Engineer: A phenylalanine on a loop of MacB, the ATP-binding and permease protein of a bacterial macrolide exporter, juts into the site this nanobody covers.

The target sequence is MANSRTVIQINGVSKHFGSGDNLTYALKDITLSVDRGEVLMLMGPSGSGKTTLLSIMGCILRPSSGTLAIDGIEATGLSARRLGALRLEHLGFIFQEYNLFPTLSVVDNILVALHLRGIKGAEARKRALTALESVGLEAKAESMPETMSGGQKQRLAIARALAGRPSIILADEPTAALDSANGKMIVELMTGLAHERDHCVVMVTHDPRTIGYADRMLTIEDGALAAAPTTPTDGGQ

The starting nanobody is QVQLQESGGGLVQPGGSLRLSCAASGSISDIIVEGWYRQPPGKQREWVATITVAGKPGYADSVKGRFAISRDNAKNTVYLQMNDLKPEDTAVYYCNAMTFFGSSWGQGTQVTVSS

The two are predicted to dock like this:
Amino acid sequence: MANSRTVIQINGVSKHFGSGDNLTYALKDITLSVDRGEVLMLMGPSGSGKTTLLSIMGCILRPSSGTLAIDGIEATGLSARRLGALRLEHLGFIFQEYNLFPTLSVVDNILVALHLRGIKGAEARKRALTALESVGLEAKAESMPETMSGGQKQRLAIARALAGRPSIILADEPTAALDSANGKMIVELMTGLAHERDHCVVMVTHDPRTIGYADRMLTIEDGALAAAPTTPTDGGQ
Amino acid sequence: QVQLQESGGGLVQPGGSLRLSCAASGSISDIIVEGWYRQPPGKQREWVATITVAGKPGYADSVKGRFAISRDNAKNTVYLQMNDLKPEDTAVYYCNAMTFFGSSWGQGTQVTVSS
């Protein structure tokens, strides 16, 4: 029995770059939805449009056409400031190369995210330490990221993303820079937390060993969904 | 996307001062940490100074006490005041802005301290 509610809705989204004779389409008429608590994996060859689609879901790129809604909020057409506020409140991001702030300590990397949400002082520190505990890094709170392994860096990135309590986690090749054992632990951590905390997770990955953790998997080829959802029809499908 | 434009580089004698500026535009509300890095001739890029959106500065040991980083929020500009310049401070200085979604770099400005 599923308790699904849609947190990402994409309707007819296309994305092109260039102009005139140099116009190229990275995405072609994408329609999909992702529900709270769902782990969706996006697969496909290099250059298929996976990262472009993830970036549109993350409000980092604007669609060229079509519409995007995040957590029930119409994101299409919002100003840069409103999109920034939407990202801060609803989205968490995990990158292949971590995107940590190297001149901030482990705990300070999380605290800056909480401070932007207006959580400060002892409460912010308590939430930051709780987030670190959830990924097994509490003892590293005062360390610098440069002293950490890739697996530890990615666990910090996950803790930082979750500290803001987003409804959606977007991950771009989160295991590609990790060895097999660390990669498995990271995927288990992200997907387990998604199910426990009812987060939506969308992951772009080439790693076939991560497939078993997905609730749904879609393949993108040449900018289009190869297994796109079909709409219900009268006549019963 | 954040765009960065540096200015203020130049030639200066040892013991002199320069002030570098970095103006930010675009998605500036996404910025979490801004700062300066430098690339000396024949060497790798190294951290110089950073400042968080809350105004907390940080400095590399080699510049602490001589350099000061500050931000003018009204102008979306970060400054690096460089005092008591030494020949080893000769480098291309790069402005950097980091967000939760990646980072942006300026094109660099040359600082040359004559020996």

With each chain numbered sequentially, how do they meet?

Analyst: All structures and binding outcomes here come from computation, not measurement. That residue, target Phe101, touches binder Ile32, Val33, Met98 and Phe100. Binder Asp30 forms a salt bridge with target Arg87, and Thr50 hydrogen-bonds to target Thr103. Each design is compared with the template, the best design so far.

Engineer: What does M98I do in CDR3?

Analyst: Predicted affinity is lower. Methionine lies against target Phe101 and Pro102, while isoleucine keeps only Phe101, probably because its branched chain has less reach.

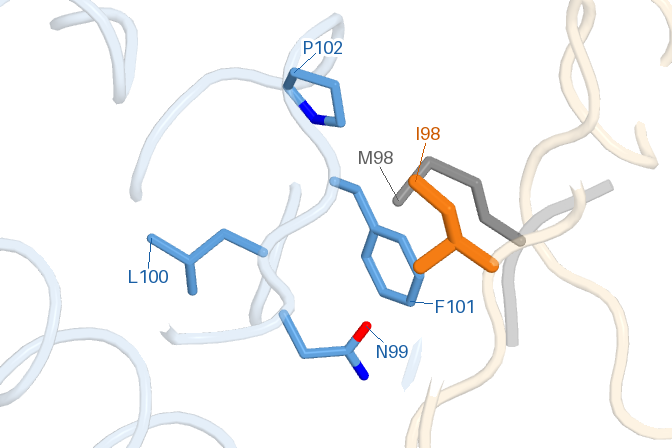
M98I near target Phe101 and Pro102, with the old side chain gray, the new one orange and target residues blue. Here and below, any dashes link polar atoms that lie close in one sampled model; the discussion ignores those that don't recur across predictions.

Engineer: And F100Y, in the same loop?

Analyst: It lowers predicted affinity. Binder Phe100 nestles among target Phe101, Val112, Ala113, Leu116 and Arg160, and tyrosine retains only Arg160. The backbone hydrogen bonds from binder positions 99 and 100 to target Asn99 also disappear. This largely nonpolar pocket seems to accommodate the hydroxyl poorly.

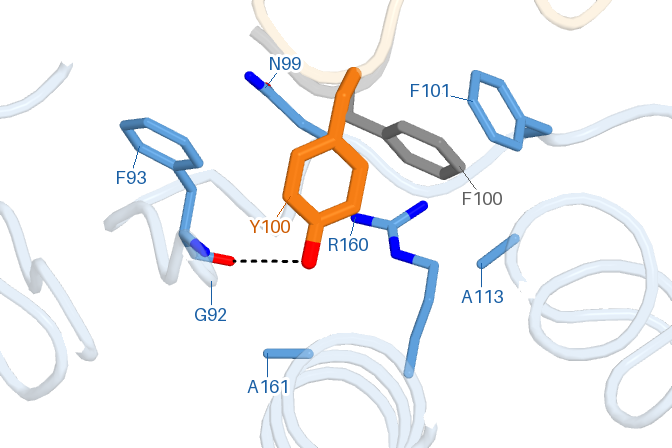
F100Y with target Asn99, Phe101, Ala113 and Arg160.

Engineer: What about F101I on the binder?

Analyst: Predicted affinity is higher, so this becomes the template. Isoleucine keeps the ring's contacts with target Ile60, Arg87 and Phe93 and adds Phe95. A compact, branched chain may fit better beside those aromatic strand residues.

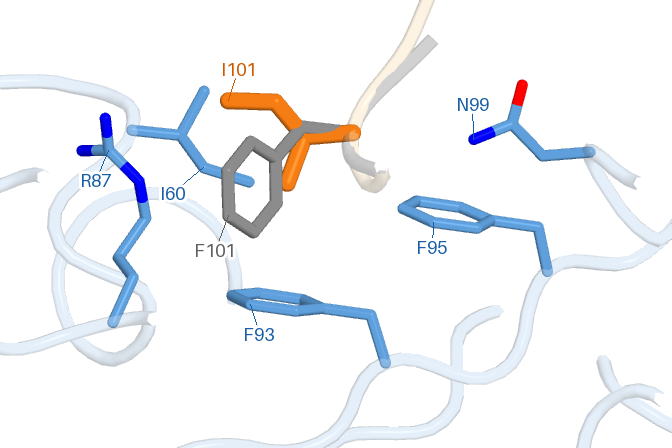
F101I among target Ile60, Arg87, Phe93 and Phe95.

Engineer: Suppose S29G and D30S in CDR1 join T99V and F100E.

Analyst: Predicted affinity is far lower, and the binder has no reliable placement. The changes remove the partner of target Arg87 and put a charge where binder Phe100 fills a greasy pocket. Either could hurt, but this design cannot separate them from the rest.

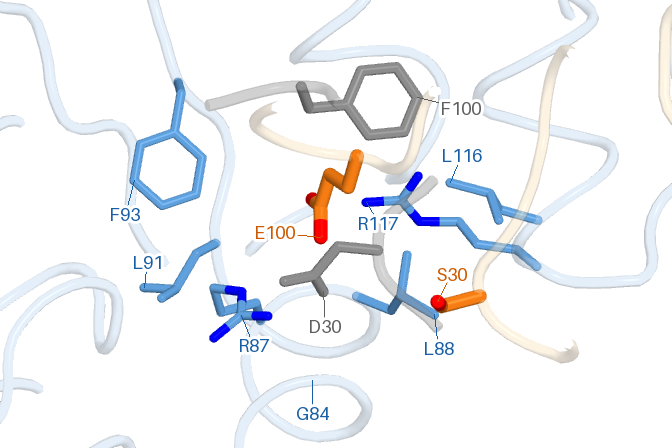
F100E and D30S with target Arg87, Leu88, Phe93 and Leu116.

Engineer: How does D30S fare alone?

Analyst: That one change brings far lower predicted affinity. Aspartate pairs with target Arg87, whereas neutral serine makes no lasting contact, suggesting that the salt bridge is an anchor.

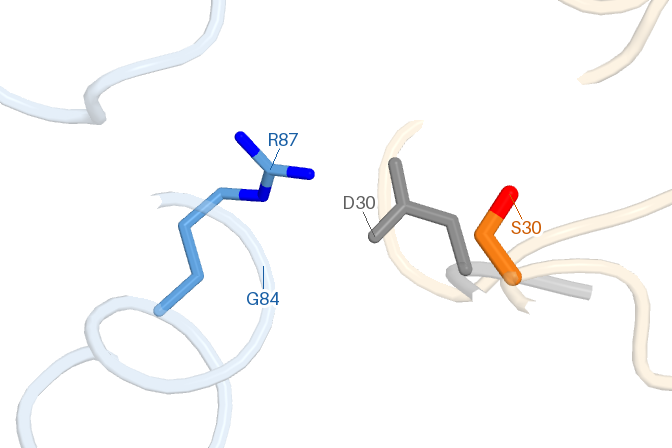
D30S beside target Gly84 and Arg87.

Engineer: What happens with D30Y, M98F, T99D and F100K?

Analyst: Predicted affinity falls steeply, with no trustworthy pose to inspect. Asp30 is gone again, and lysine replaces a ring that sits against positively charged target Arg160. Both are plausible causes, though neither is isolated.

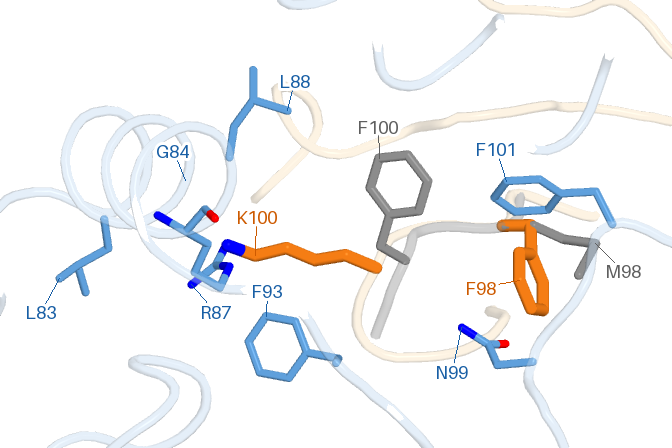
F100K and M98F, laid onto the earlier design's pose, with target Arg87, Phe93, Asn99 and Phe101.

Engineer: And S29E, D30T, V33I and I101H together?

Analyst: Again predicted affinity is much lower, and the binding position is uncertain. An acid at binder position 29 does not rescue a design lacking Asp30. Histidine also brings polarity where Ile101 meets mostly hydrophobic target residues, which may contribute.

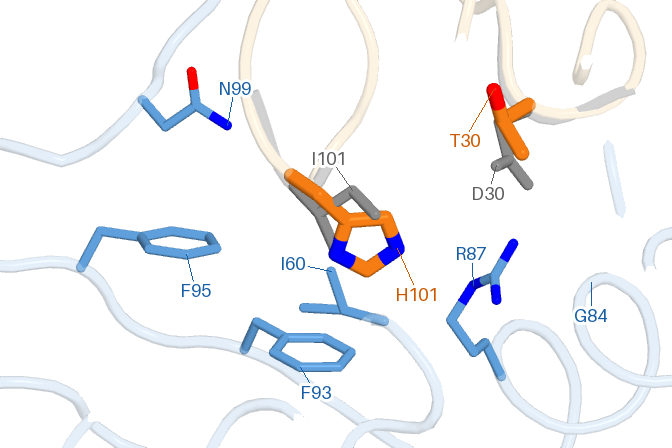
I101H and D30T with target Ile60, Arg87, Phe93 and Phe95.

Engineer: In CDR2, what comes of A54F?

Analyst: Predicted affinity rises, and the change is carried forward. Alanine has no consistent contact, but phenylalanine reaches target Val112 and His115 on a helix. The added packing apparently outweighs binder Ile32 losing touch with target Leu116.

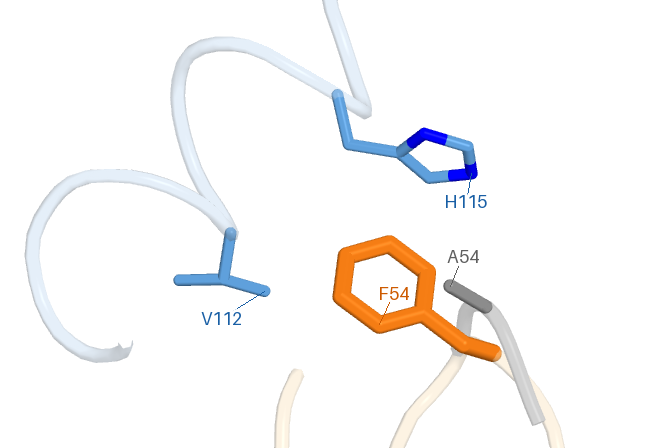
A54F against target Val112 and His115.

Engineer: How about F100L?

Analyst: The design has lower predicted affinity. Leucine keeps the backbone bond to target Asn99 and the contacts with Phe101, Ala113 and Arg160, but gives up Val112 and Leu116. It probably underfills the pocket in this template, even though binder Ile32 regains Leu116.

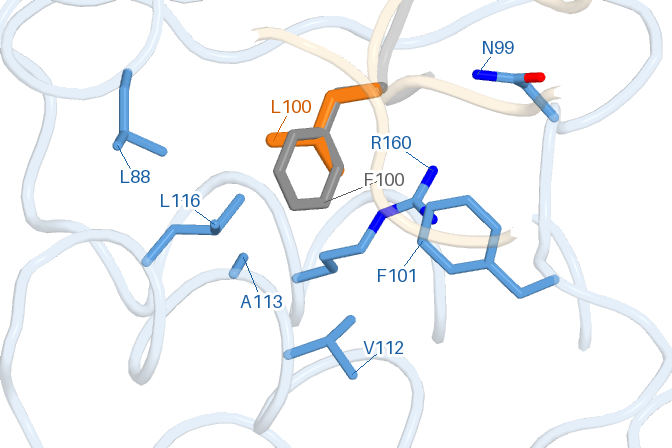
F100L with target Asn99, Phe101, Val112, Ala113, Leu116 and Arg160.

Engineer: What does D30G do?

Analyst: It sharply lowers predicted affinity. Glycine, like serine, offers target Arg87 no charge to pair with, and renewed packing of binder Ile32 on target Leu116 does not appear to compensate.

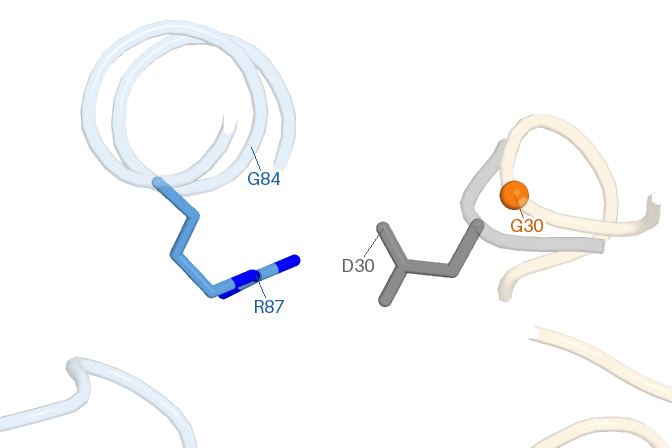
D30G beside target Gly84 and Arg87.

Engineer: And M98A?

Analyst: Predicted affinity comes out lower. Alanine touches target Phe101 but misses Pro102, as isoleucine does, which again suggests that length helps here. Binder Ile32 gains target Leu116 and Thr52 gains Leu104, without making up the difference.

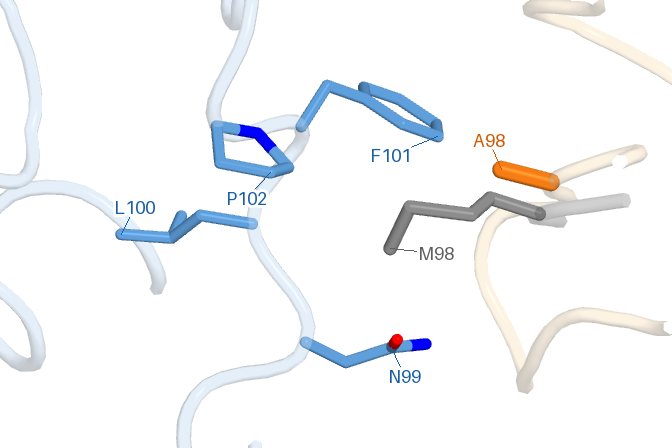
M98A near target Phe101 and Pro102.

Engineer: What if I28T, I32A and E34R in CDR1 accompany F100L?

Analyst: Predicted affinity is higher, making this the template. Binder positions 28 and 34 have no steady target contact before or after, and Ala32 preserves the packing on target Phe101 and Val112. Leu100 again touches less than phenylalanine, and binder Met98 loses target Pro102. In CDR2, however, Thr52 gains target Leu104 and Val112, and Val53 gains Val112.

The binder may be settling differently against that helix. Since F100L alone lowers predicted affinity, its companions matter, but none can be singled out.

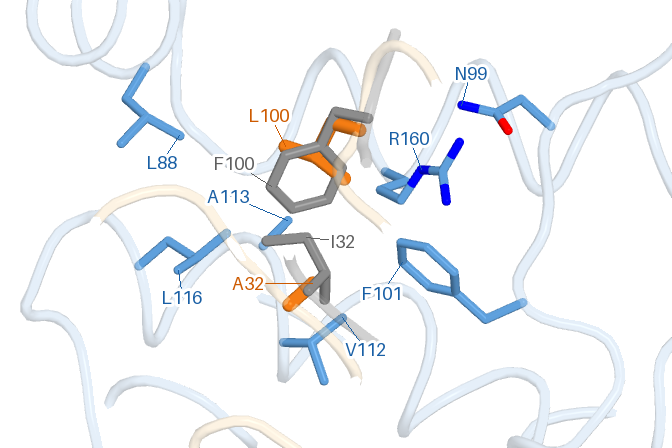
F100L and I32A with target Asn99, Phe101, Val112, Ala113, Leu116 and Arg160.

Engineer: Where do T50E, T99L, L100F and G102S lead?

Analyst: To far lower predicted affinity. Binder Glu50 still hydrogen-bonds to target Thr103 but loses threonine's packing there, and positions 99 and 102 lose faint contacts with target Asn99. Yet Phe100 recovers target Val112 and Leu116, and binder Phe54 gains target Asp108. The contacts do not explain so large a drop.

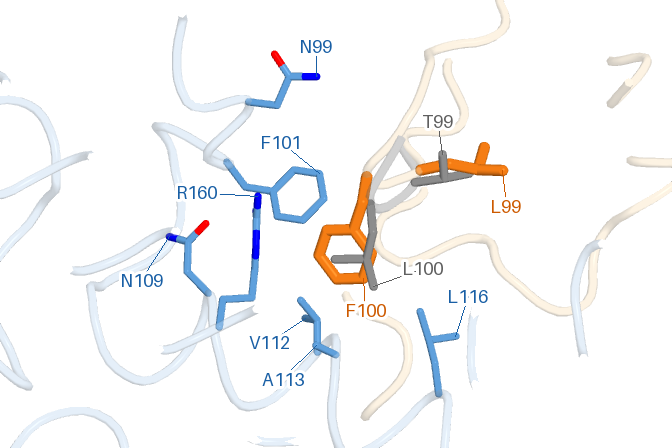
L100F and T99L with target Asn99, Phe101, Val112, Leu116 and Arg160.

Engineer: What about A32V, T52N, F54L and I101F?

Analyst: Predicted affinity is much lower. In CDR2, Asn52 loses target Val112 and Leu54 loses Leu111. Binder Phe101 trades target Phe95 for Leu91, reversing an earlier favorable change. Val32 adds target Leu116 and Met98 regains Pro102, but thinner CDR2 packing and the returning ring may together outweigh those gains.

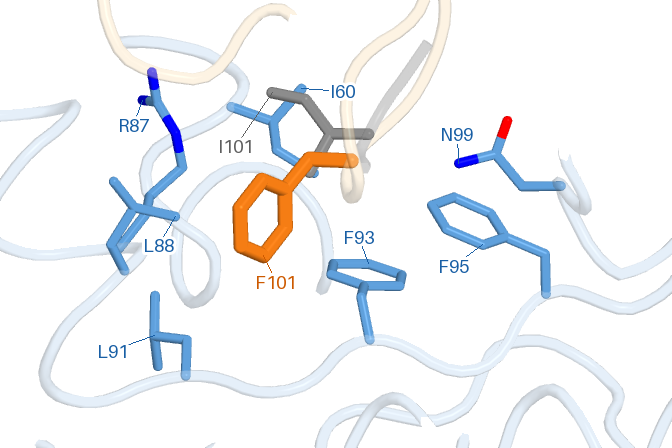
I101F among target Ile60, Arg87, Leu91, Phe93 and Phe95.

Engineer: And S29R?

Analyst: Predicted affinity is essentially unchanged, so the template stays. Serine only grazes target Leu116. Arginine rests on target Ala85 but approaches the like charge of Arg81, and the effects may cancel.

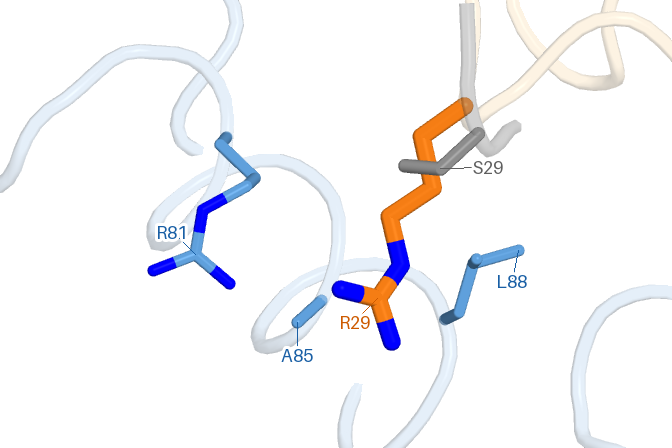
S29R near target Arg81, Ala85 and Leu88.

Engineer: Which design is best overall?

Analyst: The one carrying F101I, A54F, I28T, I32A, E34R and F100L. Its interface is confidently modelled, and its predicted affinity is far higher than the start's.

Its sequence is QVQLQESGGGLVQPGGSLRLSCAASGSTSDIAVRGWYRQPPGKQREWVATITVFGKPGYADSVKGRFAISRDNAKNTVYLQMNDLKPEDTAVYYCNAMTLIGSSWGQGTQVTVSS

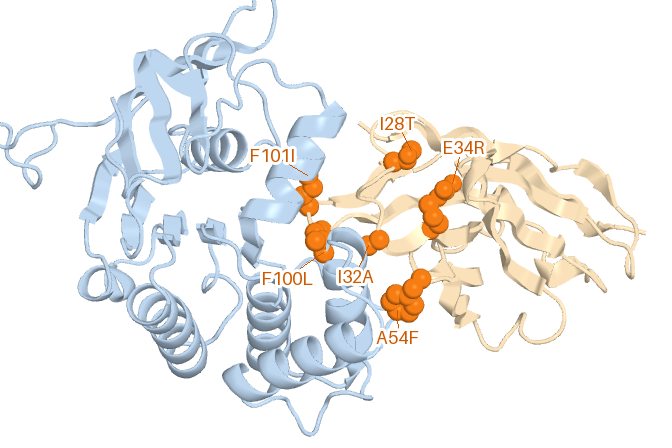
The whole final complex, with the target pale blue, the binder pale orange and side chains that differ from the start as orange spheres.

Engineer: What does this target want from a binder?

Analyst: The predictions favor aspartate at binder position 30 facing target Arg87, isoleucine at 101 beside target Phe93 and Phe95, and phenylalanine at 54 against the helix bearing Val112 and His115. Position 100 suits a hydrophobic side chain with its backbone bonded to target Asn99, though leucine is favored only alongside the CDR1 changes. Binder Ala32, Val33 and Met98 surround target Phe101, while Thr52 and Val53 cover Val112. Thr50 bonds to target Thr103, and Lys56 pairs with target Asp108.

They disfavor losing the acid at 30, shortening Met98 or adding a hydroxyl to the ring at 100. Charged or polar groups at 100 and 101 also look risky, though most appear only in combined changes.